The target is an antitoxin SocA-like Panacea domain-containing protein from Phytoplasma.

Target sequence: MTNKFNQIIKNIKKIEKQLKILKKHVKIYNIRNREGIKMNQNIKNNNEKVNVFDVVNYLLKHFDTDKYKITNMKINKLLYYIQGHYIAKCNKPLFLEPIEAWMFGPVISHIYGEFFNFVNNPIPNNYICEGKTGNEINQETQEFIKKTLNNYINLSSYDLSVKTHNEKPWKNAYNPRKKWKNNIITHHSLKEFFAKEQKEENKHESK

Starting minibinder sequence: MPFTKKEMDRFAKVLLPAFQKAVETGDTSEFVEVAREVFDLEEGEVEDLLYLFIQFIQQYGDFKRDE

Computed backbone of the complex, before any changes:
């Protein structure tokens, strides 16, 4: 099954020039969005400057990607839940990279681009995001990530996609005419939704 | 709501053969037409076609892996 999809990727490269579909503008688009977001950030977490690749590096070092089937699609959904719950609990983002509402759910475009060539294969645990990580994740944040992922790590990428499609952050940001273009899931939307999720989970656990 | 499990199977049944034909023949016209219908793409959105197809393949592969 995995080899069939690897062959599809090889075949895509054969027709890429015929379609003139290019390594799309995912990287360029992110640069433009980051410039707009950066201009107005008054950083309240100035002592811990974690980026999304630091979080990914932690995930690859501490979670068996083959066991949990952590693919490109799945890791993007996991990062969305980590960020959403972090904002709800700490009233600030864990990372500043924007999360976008794509056709198949929330995506961080730089992460999607990083792992593009793996298709639907689990990301190798020994993968190195060369030159992109900046800081180690502190112990408190590591414990938060582990606790958060308990609720999601056993869900398939498809189940996570369906789950996110039924949640207001994705639904409010997604525009079917734009599919991947500038459909930002805002920190406000994440906070509003995940604060309610925290209350529901607390009720469940207290029983 | 994007694609249900039955829709994923139905769309794969049309997308994958059209893609294979495009690879074998070099003629992408059928694949483009089928993909435009599946992904509801307008004429000016053809550059997004492979990108959405790859995302579909990624999702369909994960769905079939867990079946």
């Amino acid at each position: 099954m995995t080899n069939k999809f690897n062959q599809i990727i090889k075949n895509i490269k054969k027709i890429e020039k015929q379609l003139k579909i290019l390594k799309k503008h995912v990287k360029i688009y992110n640069i433009r969005n980051r410039e707009g977001i950066k201009m107005n950030q008054n950083i309240k977490n100035n002592n811990e400057k974690v980026n999304v690749f630091d979080v990914v590096n932690y995930l690859l070092k501490h979670f068996d990607t083959d066991k949990y089937k952590i693919t490109n699609m799945k890791i993007n959904k996991l990062l969305y839940y980590i960020q959403g719950h972090y904002i709800a609990k700490c009233n600030k983002p864990l990372f500043l990279e924007p999360i976008e509402a794509w056709m198949f759910g929330p995506v961080i475009s730089h992460i999607y681009g990083e792992f593009f060539n793996f298709v639907n294969n689990p990301i190798p645990n020994n993968y190195i995001c060369e030159g992109k990580t900046g800081n180690e994740i502190n112990q408190e944040t590591q414990e938060f990530i582990k606790k958060t992922l308990n609720n999601y790590i056993n869900l398939s990428s498809y189940d996570l996609s369906v789950k996110t499609h039924n949640e207001k952050p994705w639904k409010n940001a997604y525009n079917p005419r734009k599919k991947w273009k500038n459909n930002i899931i805002t920190h406000h939307s994440l906070k509003e939704f995940f604060a309610k999720e925290q209350k529901e989970e607390n009720k469940h656990e207290s029983k | 709501m994007p694609f249900t499990k039955k829709e994923m199977d139905r769309f794969a049944k049309v997308l994958l053969p059209a893609f294979q034909k495009a690879v074998e023949t070099g003629d992408t016209s059928e694949f483009v037409e089928v993909a435009r219908e599946v992904f509801d793409l307008e004429e000016g959105e053809v550059e997004d076609l492979l990108y959405l197809f790859i995302q579909f393949i990624q999702q369909y592969g994960d769905f079939k892996r867990d079946e």

Every structure and binding outcome here was computed, with no experimental measurement behind it.

The first candidate changed leucine 50 to phenylalanine in the binder's third helix, where the leucine rested against the target's Ile12. With this substitution in place, the binder was predicted to fall far short of the starting design. No reliable bound structure emerged, so crowding by the larger ring was only one possibility.

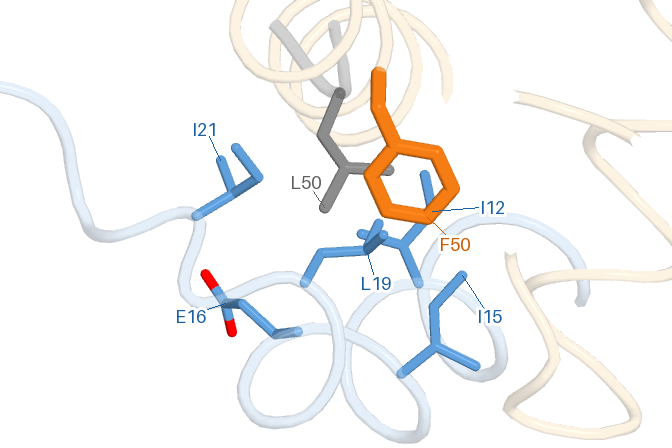
Leucine 50 to phenylalanine, overlaid on the earlier pose near Ile12, Ile15 and Leu19, with the old side chain gray, the new one orange and target residues blue. Only one of the repeated predictions is pictured each time, with dashes for its possible hydrogen bonds; some don't hold up in repeat predictions, and the text doesn't count them.

Further along that helix, isoleucine 57 to leucine altered a residue touching the target's Phe5 and Ile8. The substitution seemed to leave predicted affinity intact, and the start remained the running best. Leucine met the target's Ile8 and Ile12, suggesting that this hydrophobic patch accepted either shape.

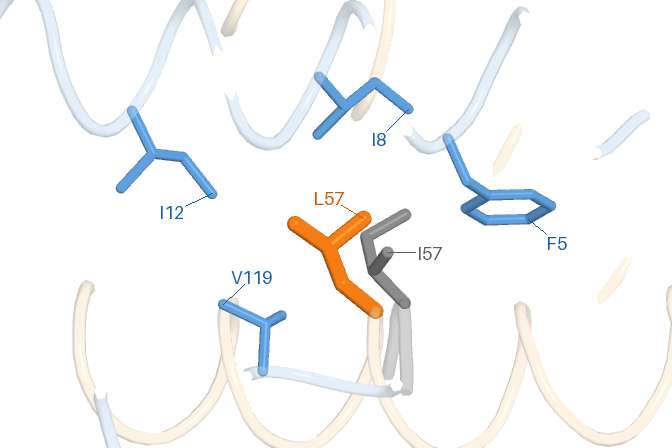
Isoleucine 57 to leucine, beside the target's Phe5, Ile8 and Ile12.

Also in the third helix, tyrosine 51 to isoleucine replaced a ring that lay against the target's Val26, Trp102 and Trp180. All told, this variant was predicted to bind more strongly, and it became the running best. Isoleucine kept the target's Trp180 and reached Tyr112, although the binder's Asp40 lost its salt bridge to the target's Arg177. A compact hydrophobic side chain may have fitted more comfortably among these aromatic rings.

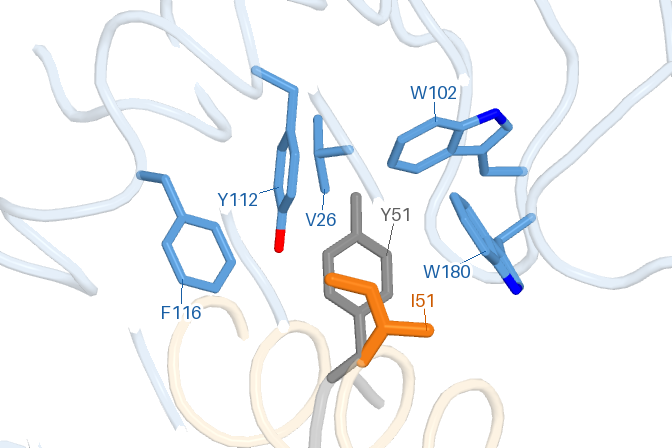
Tyrosine 51 to isoleucine, among the target's Val26, Trp102, Tyr112 and Trp180.

The next candidate combined proline 2 to arginine, isoleucine 51 to valine and lysine 64 to phenylalanine. The proline, in the binder's opening loop, touched the target's Val162 and His165, the isoleucine touched Tyr112 and Trp180, and the lysine grazed Met1. In the model, the binder appeared to underperform the running best by a wide margin, and the set was dropped. Without a dependable pose, no single substitution could be blamed.

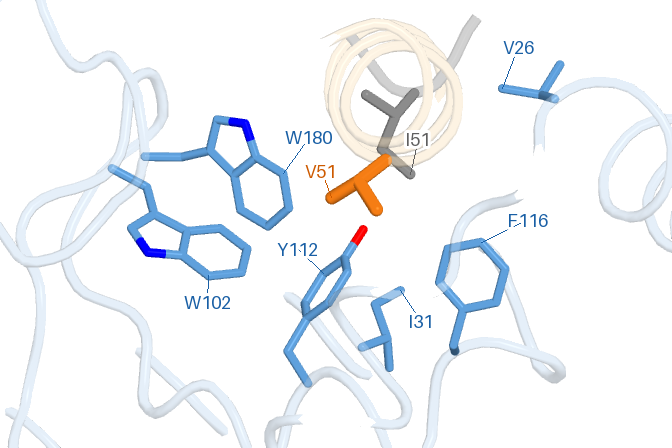
Isoleucine 51 to valine, near the target's Trp102, Tyr112 and Trp180.

Proline 2 to threonine came with phenylalanine 39 to tryptophan and aspartate 62 to serine. The proline lay against the target's Val162 and His165, Phe39 in the second helix met its Met103, and Asp62 in the third hydrogen-bonded to its Thr71 and Ser157. Predicted binding was severely impaired, and none was kept. Threonine hydrogen-bonded to the target's His165 and tryptophan retained Met103, but serine only brushed Ser157, and the binder shifted. Losing the aspartate's hydrogen bonds plausibly contributed, though that change was not isolated.

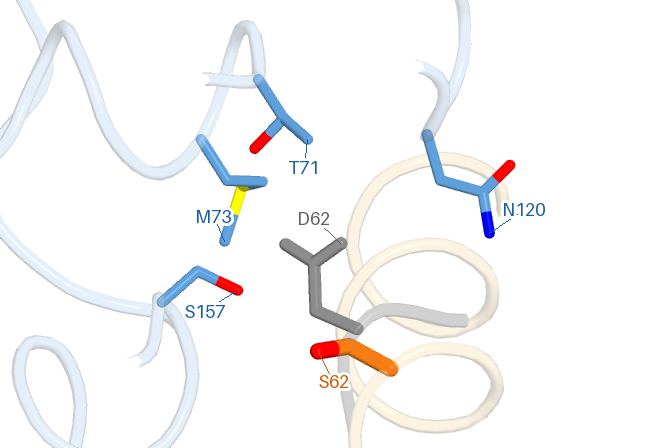
Aspartate 62 to serine, beside the target's Thr71 and Ser157.

Another candidate joined phenylalanine 3 to glutamate, leucine 16 to methionine and leucine 50 to asparagine. Phe3 sat against the target's Met103 and Phe104, with a backbone hydrogen bond to Tyr158, while the leucines touched its Ile8 and Leu22, respectively. With these in place, the binder was expected to do far worse than the running best, and they were discarded. No pose could be trusted, but putting polar groups at hydrophobic contacts may have been costly.

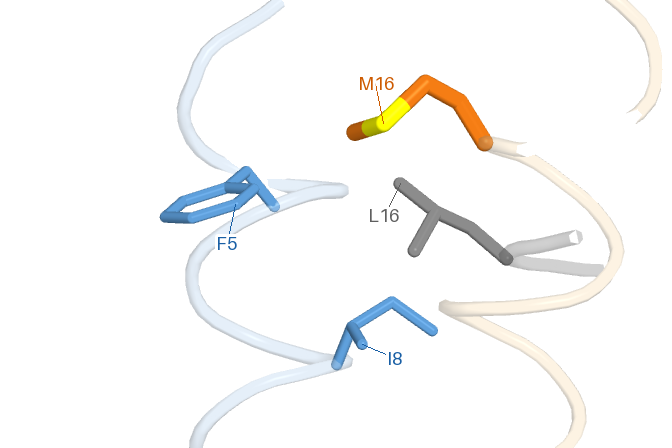
Leucine 16 to methionine, overlaid on the earlier pose near the target's Phe5 and Ile8.

Glutamate 37 to valine changed a second-helix residue with no lasting target contact. This seemed to leave computed affinity where it was, and the glutamate stayed. Valine did not engage the target either, which probably explained the indifference.

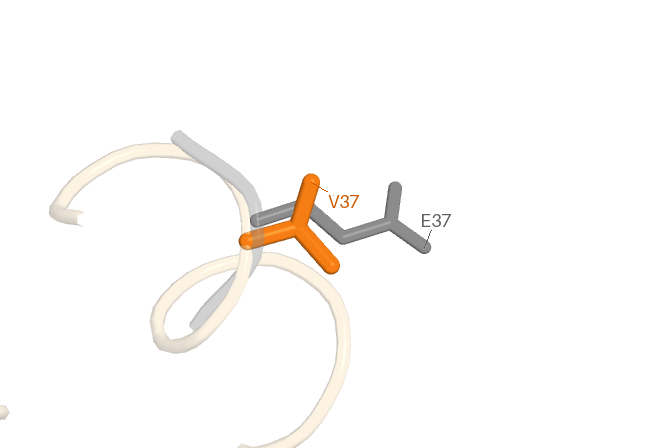
Glutamate 37 to valine, with no target residue close enough to draw.

Proline 2 to valine revisited the loop position beside the target's Val162 and His165. All told, the variant was predicted to bind no differently, and it was not adopted. Valine held on to His165 alone, so the proline ring itself appeared dispensable.

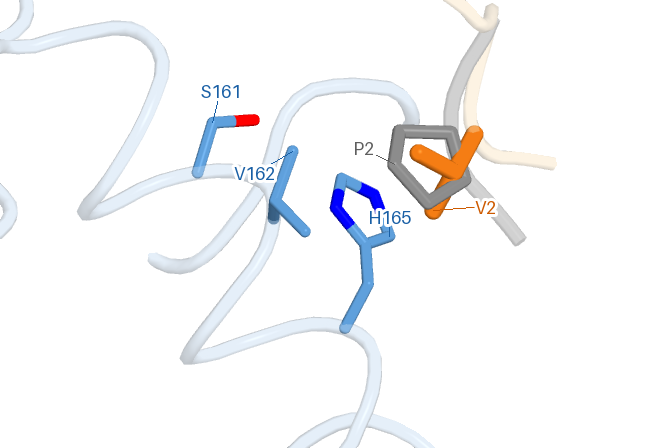
Proline 2 to valine, near the target's Ser161, Val162 and His165.

Phenylalanine 19 to glutamate was then paired with glutamine 58 to isoleucine and phenylalanine 63 to methionine. Phe19, in the first helix, covered the target's Asn11, Ile12 and Ile15. Gln58 touched its Met73 and hydrogen-bonded to Tyr112 and the Val119 backbone, while Phe63 skimmed Tyr158. The modelled binder appeared to underperform the running best, which stood. Glutamate hydrogen-bonded to the target's Asn11 but abandoned the isoleucines, Ile58 kept hydrophobic contacts without the hydrogen bonds, and Met63 stayed marginal. Either loss could have mattered.

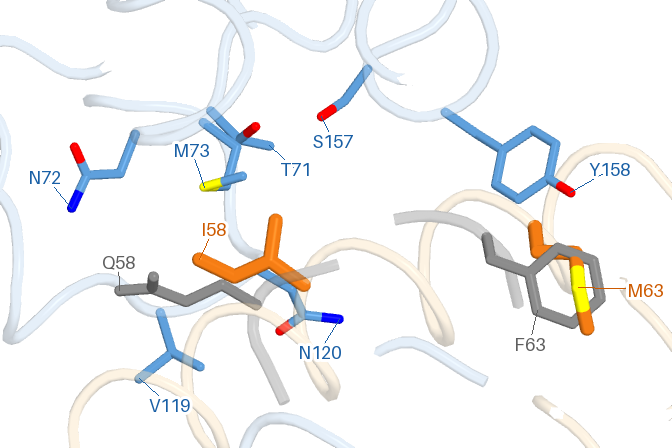
Glutamine 58 to isoleucine and phenylalanine 63 to methionine, near the target's Met73, Val119, Asn120 and Tyr158.

At the binder's amino terminus came methionine 1 to isoleucine, proline 2 to serine and lysine 5 to isoleucine. The methionine grazed the target's Asn166, the proline met Val162 and His165, and the lysine leaned on Tyr158 and hydrogen-bonded to it through the backbone. Computed binding was heavily impaired, so these were set aside. No convincing complex formed in the model, leaving the cause unresolved.

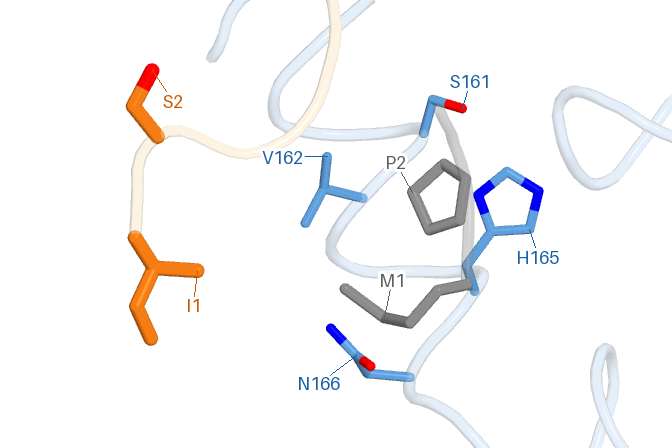
Proline 2 to serine and methionine 1 to isoleucine, overlaid on the earlier pose near the target's Val162, His165 and Asn166.

Aspartate 40 to isoleucine altered a loop residue that by then only brushed the target's Lys179. With it in place, the binder was predicted to match the running best, and the aspartate was retained. Isoleucine made equally faint contact, suggesting that the charge contributed little here.

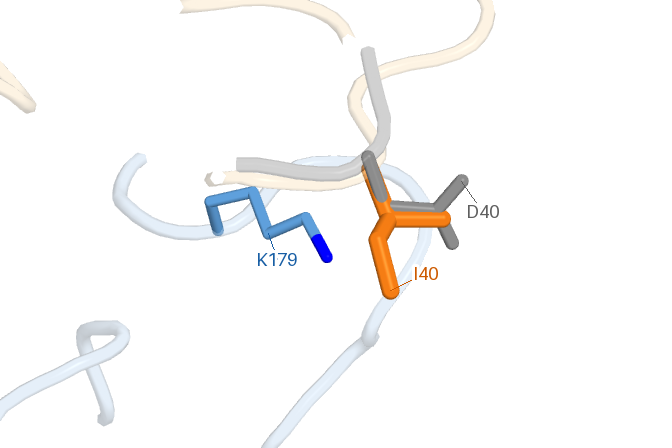
Aspartate 40 to isoleucine, beside the target's Lys179.

Leucine 16 to tryptophan enlarged a first-helix residue resting on the target's Ile8. The substitution seemed to diminish predicted affinity and was not carried forward. Tryptophan reached the target's Asn11 and Ile15 instead, and the binder moved, pulling its Phe3 off the target's Met103 and its Lys5 off Tyr158. The bulky ring probably could not fit without disturbing distant contacts.

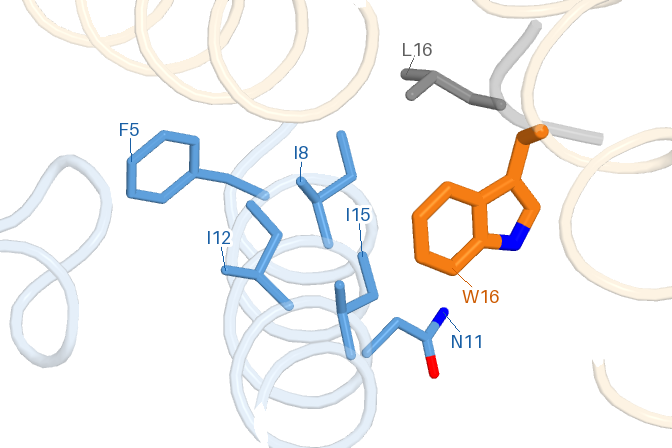
Leucine 16 to tryptophan, near the target's Ile8, Asn11 and Ile15.

The following candidate combined lysine 13 to glutamate, leucine 50 to phenylalanine and glutamine 59 to methionine. Lys13 had no steady partner, Leu50 touched the target's Leu22, and Gln59, in the third helix, met its Phe104 and Tyr158 and hydrogen-bonded to Ser161. All told, this variant was predicted to bind more strongly, and it became the running best with all three substitutions.

Neither Glu13 nor Phe50 held a target contact, whereas Met59 nestled among the target's Met73, Phe104, Ser157 and Tyr158. The binder's Met1 also settled against the target's Phe104 and Tyr158, with a backbone hydrogen bond to Ser161, as Pro2 left Val162 and His165. A flexible hydrophobic residue at 59 plausibly suited this largely nonpolar pocket, but no variant isolated it. Phe50, so damaging in the starting design's prediction, was evidently tolerated in this setting.

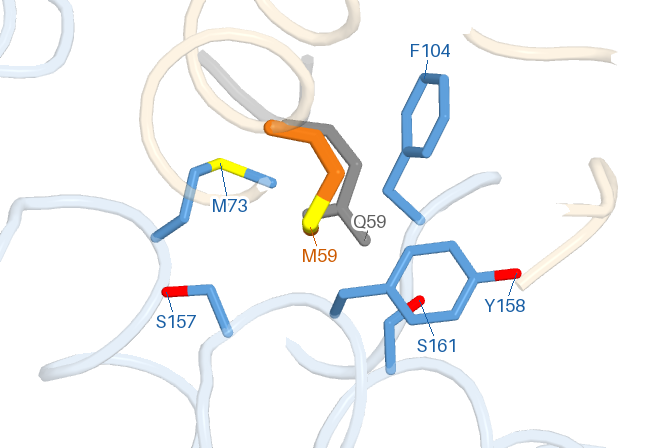
Glutamine 59 to methionine, among the target's Met73, Phe104, Ser157, Tyr158 and Ser161.

Phenylalanine 19 to histidine came with leucine 52 to isoleucine and arginine 65 to tyrosine. Phe19 covered the target's Ile8, Ile12 and Ile15, and Leu52 met its Met103, Lys179 and Trp180. Arg65, late in the third helix, lay along the target's Lys69 and hydrogen-bonded to the Asn120 backbone. The binder appeared to trail the running best in predicted binding, and the set was dropped. Histidine made only glancing contacts, isoleucine lost the target's Met103, and tyrosine found no stable partner, so each may have cost something.

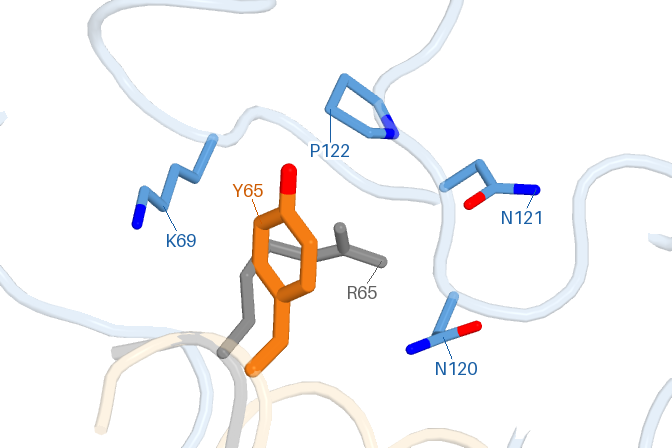
Arginine 65 to tyrosine, near the target's Lys69 and Asn120.

Arginine 65 to glutamate, on its own, reversed the charge beside the target's Lys69 and Asn120. Predicted binding was greatly impaired, and the arginine stayed. Glutamate scarcely reached Lys69, despite their opposite charges. The arginine's length and its hydrogen bond to the target's backbone probably mattered, and neither glutamate nor tyrosine reproduced that bond.

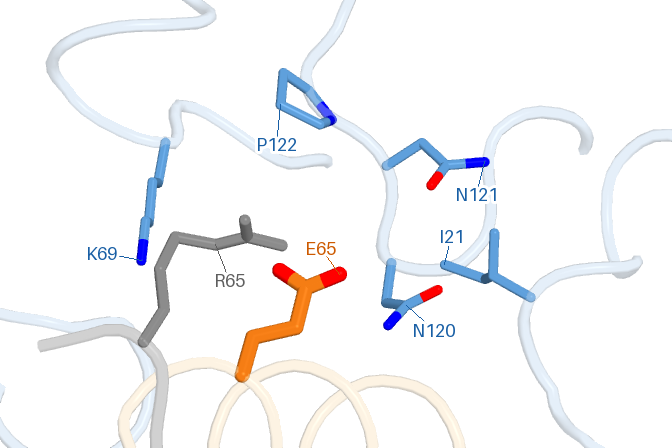
Arginine 65 to glutamate, near the target's Lys69, Asn120 and Pro122.

Isoleucine 57 to leucine returned, with the isoleucine now touching the target's Phe5, Ile8 and Ile12. With it in place, the binder was predicted to match the running best, and it was not kept. Leucine touched the same residues, again suggesting that hydrophobic character mattered more than branching.

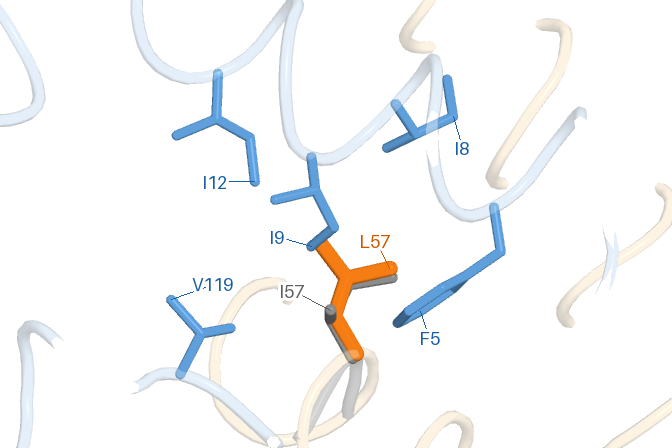
Isoleucine 57 to leucine, among the target's Phe5, Ile8 and Ile12.

The overall best carried tyrosine 51 to isoleucine, lysine 13 to glutamate, leucine 50 to phenylalanine and glutamine 59 to methionine. It was predicted to bind far better than the start, with a confidently modelled interface.

Final sequence: MPFTKKEMDRFAEVLLPAFQKAVETGDTSEFVEVAREVFDLEEGEVEDLFILFIQFIQMYGDFKRDE

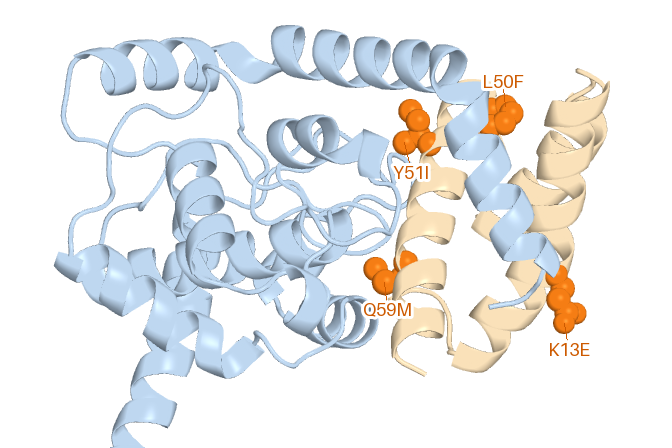
The final complex, with the target pale blue, the binder pale orange and side chains that differ from the start as orange spheres.

Taken together, the predictions favored a hydrophobic interface centered on the binder's third helix. Isoleucine was preferred to tyrosine at 51, beside the target's Trp180, and methionine at 59 belonged to the best combination. Leu16, Phe19 and either isoleucine or leucine at 57 covered the target's patch around Ile8 and Ile12, while the binder's Met1, Phe3 and Lys5 gathered around the target's Phe104 and Tyr158.

The favored designs also kept polar anchors: Arg65 to the target's Asn120 backbone and, with less direct evidence, Gln58 to Tyr112 and Asp62 to Thr71 and Ser157. Positions 2, 37 and 40 tolerated the single substitutions tried, and phenylalanine at 50 depended on context. The predictions argued against tryptophan at 16, glutamate at 65 and, judging only from combinations, polar replacements for Phe3 or Phe19.